# Fitting a nanobody to a helical site on PtrA

How do you cover a patch of flexible, oily methionines while accommodating the charged side chains around it? That is the problem at this mostly helical site on a co-regulatory protein PtrA N-terminal domain-containing protein from an unclassified Pseudomonas.

Target sequence: MNHFKSVLLAGAMLLSSTVYAEGGGDRTFAHIEELMRMQQASAMMLTDIEKMPKKDQAPMVGEHMKMLGDVMDQLSKATPDTAMSDKDKMVWMQKHQAIVADVLSQMRREHAMMFSLSHNLN

Starting nanobody (VHH): QVQLQESGGGLVQAGGSLRLSCAASGNTSRLYVMGWYRQAPGKEREFVAAIVWSGGAVYADSVKGRFTISRDNAKNTVYLQMNSLKPEDTAVYYCASIDRRYWGQGTQVTVSS

Numbering runs sequentially along each chain, without an antibody scheme. Every structure and outcome here is a computed prediction, not a lab measurement. Each mutant is built on the current lead, initially the starting nanobody, and compared with it.

## 1. V to L at position 52

V52 in the binder's CDR2 rests against target M44. The sequence containing leucine is predicted to bind more tightly and becomes the current lead. In a shifted pose, L52 touches both target M44 and M45, so its extra reach probably covers the methionines better.

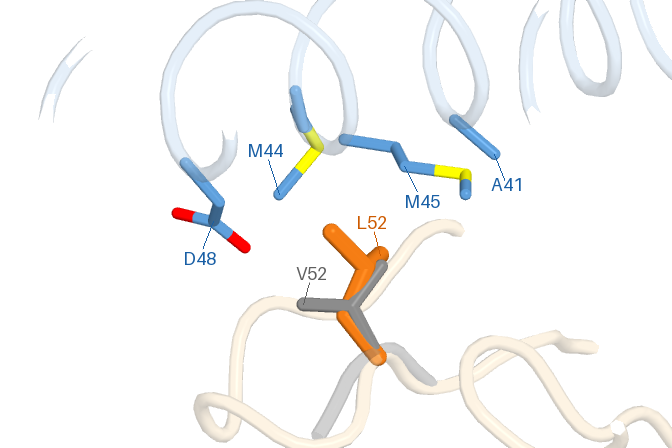
V to L at position 52 near target M44 and M45, with the old side chain gray, the new one orange and target residues blue. Each close-up shows one of several predicted models, with close polar atoms joined by dashes; the description keeps to bonds found in a majority of the models.

## 2. L to R at position 52, G to L at position 56

In CDR2, L52 covers target M44 and M45, while G56 only grazes M44. Predicted verdict: a large loss. No reliable pose emerges. A charge among methionines or bulk replacing glycine could be responsible, and this pair cannot separate them.

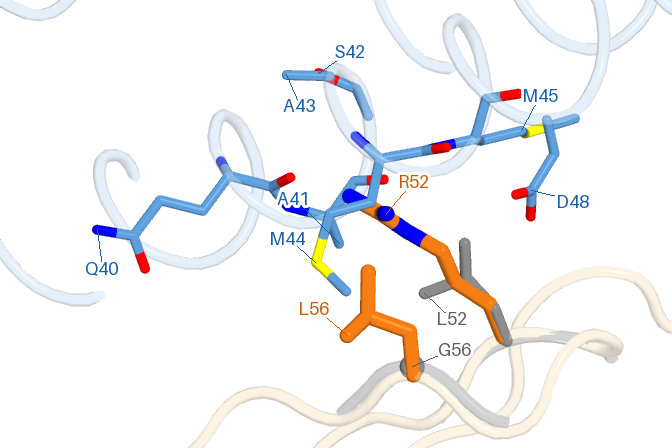
L to R at position 52 and G to L at position 56, overlaid on the earlier pose near target M44, M45 and D48.

## 3. V to W at position 33

V33 in CDR1 contacts target M45. The tryptophan variant's predicted affinity comes out far behind the current lead's. There is no trustworthy complex to inspect, but an indole ring may simply be too large for this spot.

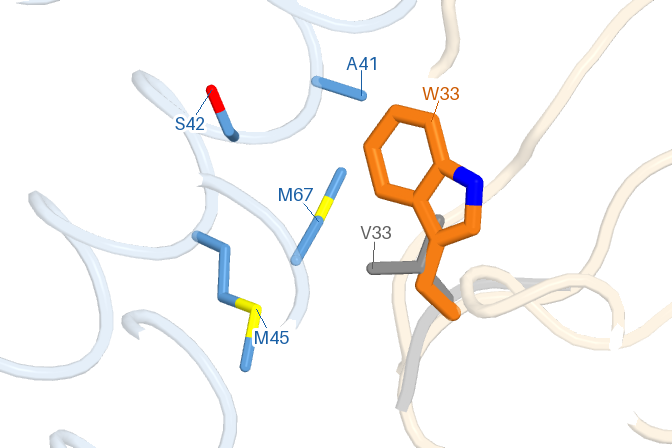
V to W at position 33, overlaid on the earlier pose near target M45 and M67.

## 4. G to N at position 56

The binder's G56 makes glancing contact with target M44. The modeled complex suggests that asparagine loosens binding greatly. The pose moves, binder N56 and V58 both meet M44, and binder D61 leaves the like charge of target E33. Those changes look favorable and do not explain the loss. Perhaps CDR2 needs glycine's backbone freedom.

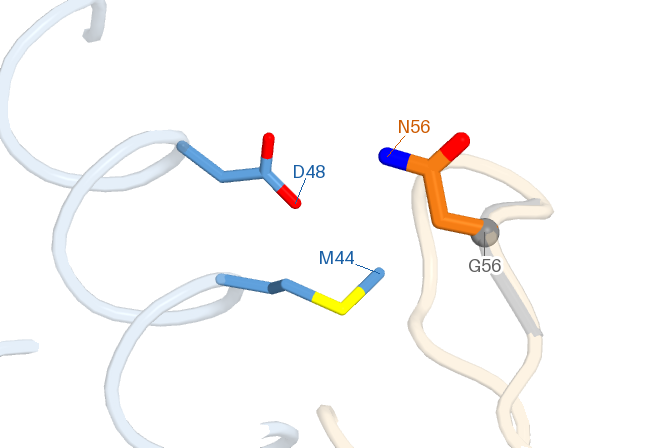
G to N at position 56 beside target M44 and D48.

## 5. G to N at position 56, I to L at position 98

Binder G56 skims target M44, and I98 in CDR3 lies against target M67. The predicted interface is worse than the current lead's. The pose shifts, with binder N56 and V58 again on M44 and L98 retaining M67. The loss is smaller than with N56 alone, hinting that leucine helps at 98.

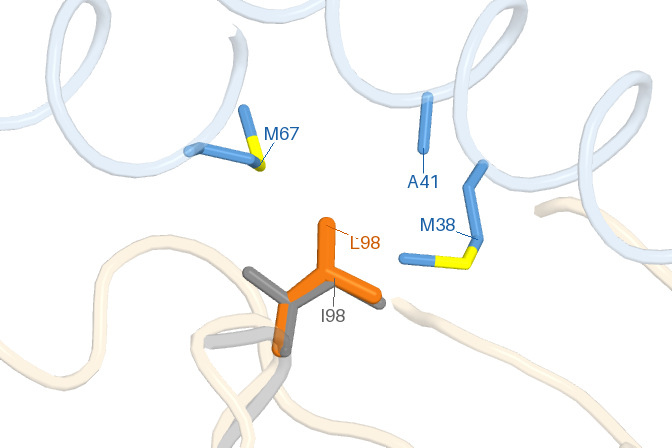
I to L at position 98 near target M38, A41 and M67.

## 6. Y to S at position 32, Y to W at position 59

Y32 in CDR1 touches target M45, D48, M52 and M60 and hydrogen-bonds to D48. Y59 in CDR2 just brushes target R37. The sequence containing both edits is predicted to bind far more loosely, with no dependable pose. Removing the well-connected Y32 ring is a plausible cause, though the tryptophan may contribute.

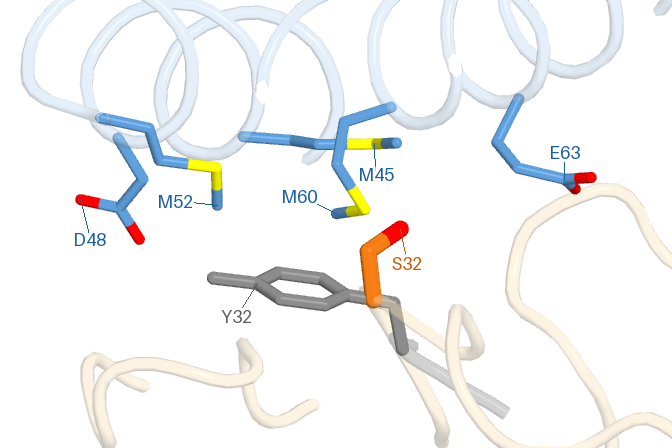
Y to S at position 32 among target M45, D48, M52, M60 and E63.

## 7. L to V at position 52, V to I at position 58

Binder L52 sits on target M44 and M45, and V58, also in CDR2, on target R37 and A41. Predicted verdict: about neutral, so the current lead stays.

Binder V52 keeps only M44, while I58 adds target Q40 and M44. The shifted pose also separates binder F47 from target E34. Since valine at 52 fared worse than leucine in the first comparison, isoleucine's wider coverage probably makes up the difference.

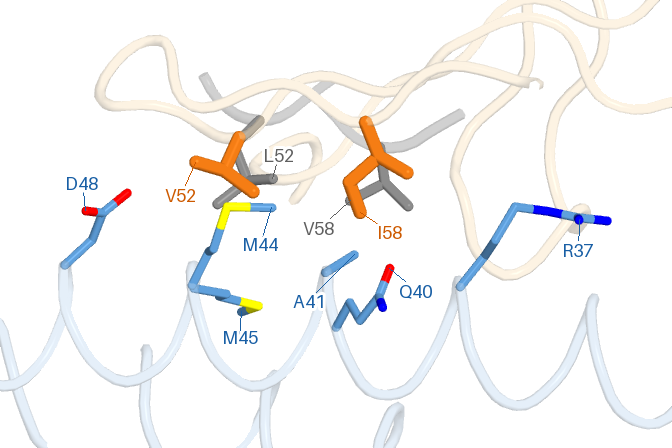
L to V at position 52 and V to I at position 58 along target R37, Q40, A41, M44 and M45.

## 8. S to Q at position 54

S54 in CDR2 hydrogen-bonds to target D48. The glutamine variant's computed affinity falls far behind the current lead's. Q54 hardly contacts D48, and the bond is gone. Glutamine can donate hydrogen bonds too, but it is probably too long for a geometry that suits serine's hydroxyl.

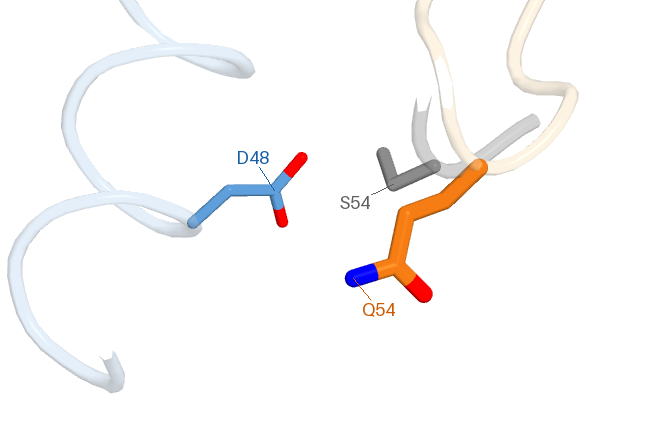
S to Q at position 54 beside target D48.

## 9. I to L at position 98, D to T at position 99

In CDR3, I98 contacts target M67, while D99 has no consistent partner. The modeled complex suggests that the pair tightens binding greatly. This mutant becomes the current lead, carrying L52, L98 and T99.

Both new side chains lie against M67, and the pose shifts to engage more framework. Binder Y37 touches and hydrogen-bonds to target E34, and binder E44 meets target A30. Neutral threonine plausibly suits a methionine neighbor better than a carboxylate does, and mutant 5 hints at help from leucine, but neither edit is tested alone.

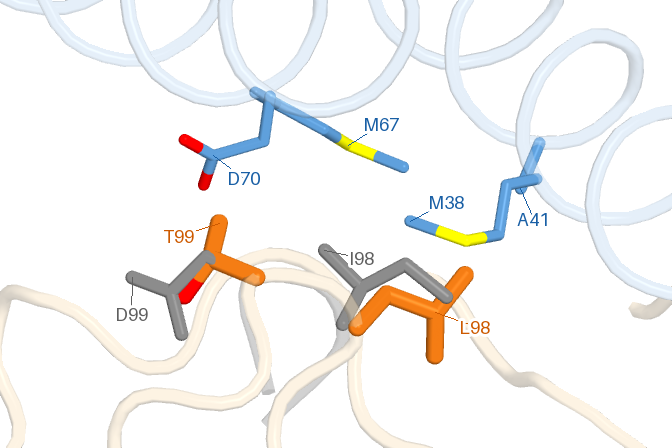
I to L at position 98 and D to T at position 99 near target M38, M67 and D70.

## 10. Y to V at position 32, V to L at position 58

Binder Y32 now contacts target M45, M60 and E63, while binder V58 spans target R37, Q40, A41 and M44. The computed interface is much worse than the current lead's. In the altered pose, V32 keeps only M45 and L58 only Q40. Both remain hydrophobic, so lost reach at 32, a poorer shape at 58, or both may be responsible.

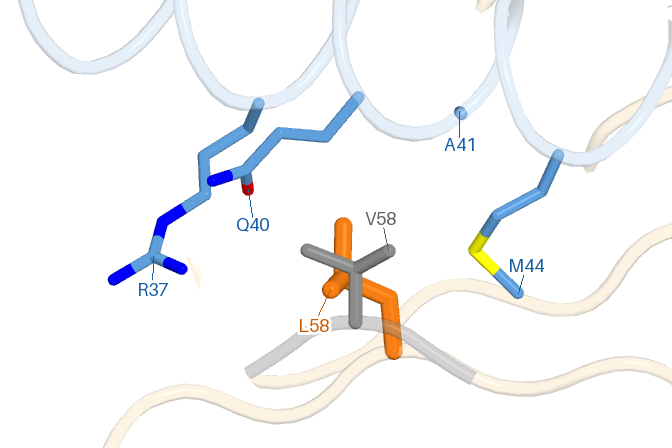
V to L at position 58 near target R37, Q40, A41 and M44.

## 11. L to R at position 52

Binder L52 now nestles against target A41, M44 and M45. The sequence containing arginine is expected to bind much more loosely, and it yields no convincing pose. This time the edit stands alone, supporting the idea that this nonpolar patch cannot accommodate a long, charged side chain.

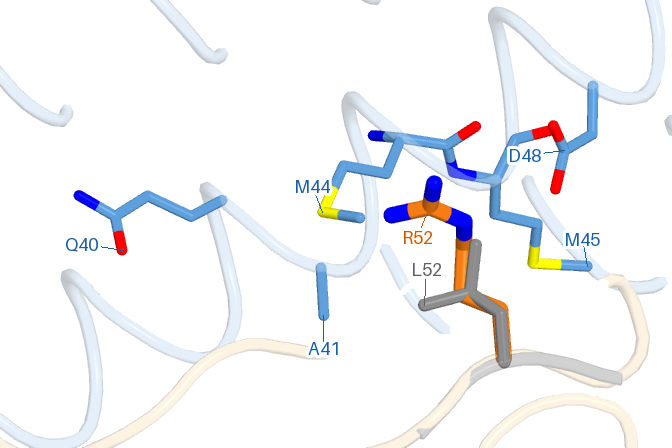
L to R at position 52, overlaid on the earlier pose near target A41, M44 and M45.

## 12. L to A at position 52

This edit shortens the same leucine on target A41, M44 and M45. Predicted verdict: a large loss. A52 reaches only M44, and the pose moves. Binder S54 gains a backbone hydrogen bond to target D48, but binder Y37 loses target E34 and binder E44 loses target A30. Leucine's bulk may help seat the whole nanobody.

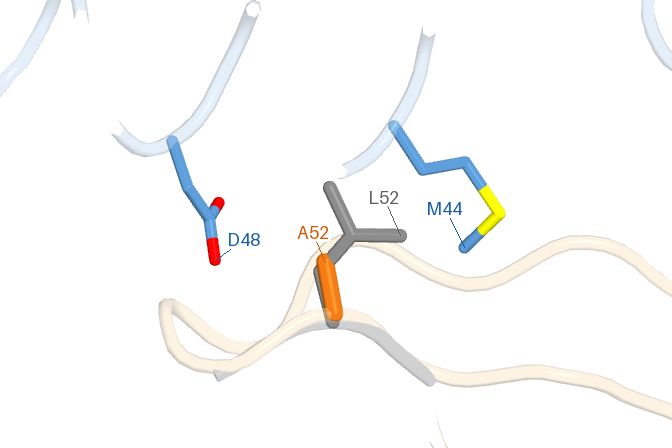
L to A at position 52 beside target M44 and D48.

## 13. T to Y at position 99

T99 in CDR3 leans on target M67. Set against the current lead, the tyrosine variant comes out far behind in predicted affinity. Its placement is too uncertain to read contacts from, though a large ring may not fit where compact threonine does.

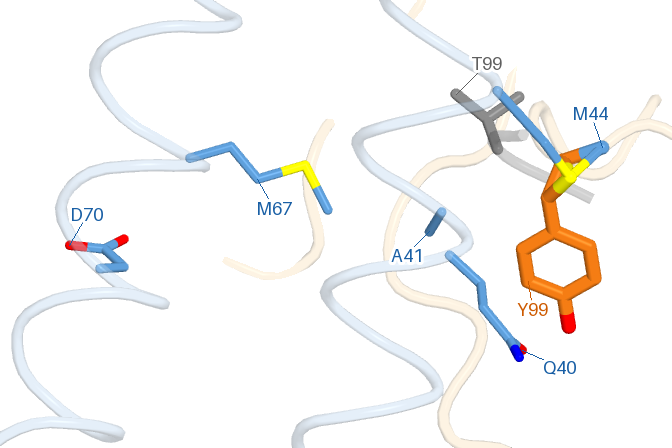
T to Y at position 99 near target M44, M67 and D70.

## 14. V to R at position 58, T to R at position 99

Binder V58 covers target R37, Q40, A41 and M44, and binder T99 touches target M67. Modeling suggests that the two arginines loosen binding greatly, leaving no credible pose. Both put bulky charges at packing positions, and R58 might also repel target R37. Either could be the culprit.

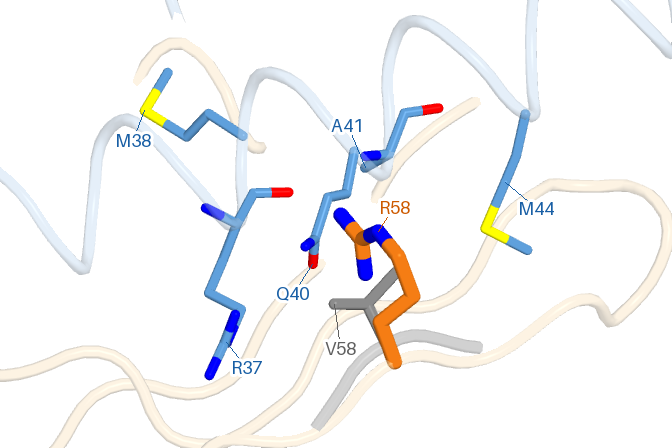
V to R at position 58, overlaid on the earlier pose near target R37, Q40, A41 and M44.

## 15. Y to K at position 59

Binder Y59 makes only marginal contact with target R37. The predicted interface is about equal to that of the current lead, which is kept. K59 forms a backbone hydrogen bond with R37 to no evident benefit, suggesting that this side chain matters little to the interface.

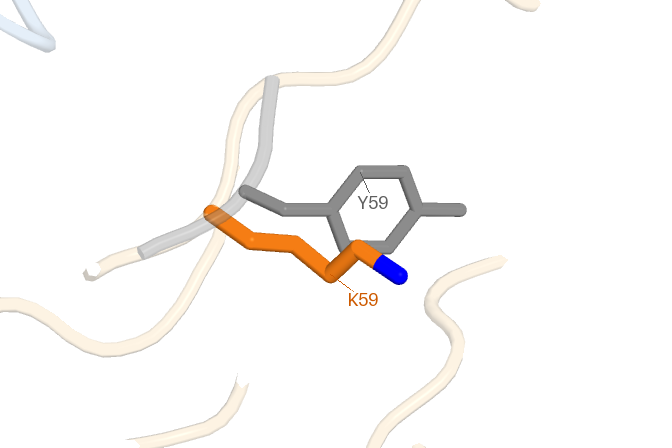
Y to K at position 59, with no target residue close enough to draw.

## 16. L to V at position 98, R to H at position 100

In CDR3, L98 rests on target M67 and R100 grazes target Q74. The sequence containing both edits is predicted to bind far more loosely. V98 trades M67 for target M38, and H100 has no stable partner. As the pose shifts, binder E44 loses target A30 and binder V58 loses target R37. Valine may be too short to hold M67, but the histidine's share is unknown.

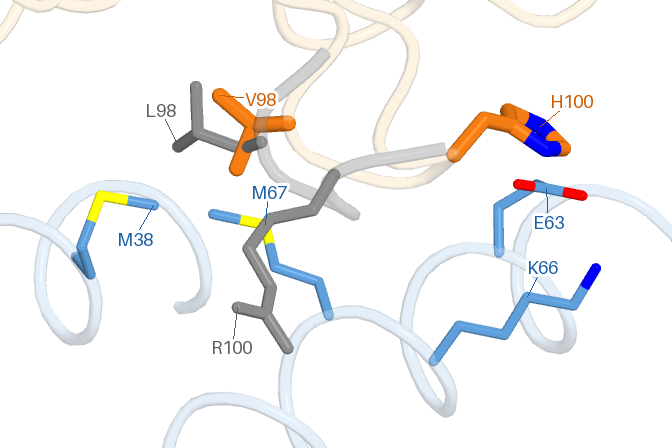
L to V at position 98 and R to H at position 100 near target M38, E63, K66 and M67.

## The final design and what this target wants

Mutant 9 is the overall best, predicted to bind far better than the start. It carries V to L at position 52, I to L at position 98 and D to T at position 99.

Final sequence: QVQLQESGGGLVQAGGSLRLSCAASGNTSRLYVMGWYRQAPGKEREFVAAILWSGGAVYADSVKGRFTISRDNAKNTVYLQMNSLKPEDTAVYYCASLTRRYWGQGTQVTVSS

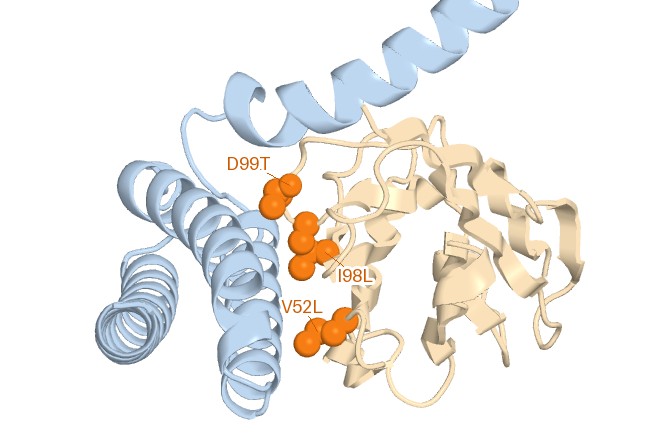
The final complex, with the target pale blue, the binder pale orange and side chains that differ from the start as orange spheres.

The predictions favor moderately sized, uncharged side chains over the methionines. Binder L52 covers target A41, M44 and M45, while binder V33, L98 and T99 gather around target M67. Position 58 suits valine, and probably isoleucine, against the helix from target R37 to M44. The binder's larger Y32 spans target M45, M60 and E63.

Around that core, the model favors well-placed polar partners. Binder S54 hydrogen-bonds to target D48. In the framework, Y37 and E44 hydrogen-bond to target E34 and T28 respectively, R45 and D61 form salt bridges with target E34 and R37, and F47 lies against those same two residues.

The predictions argue against arginine or alanine at binder position 52, large rings at 33 or 99, glutamine at 54 and asparagine in place of G56. Shrinking Y32 or L98 and placing arginine at 58 or 99 also look risky, though that evidence comes only from paired edits.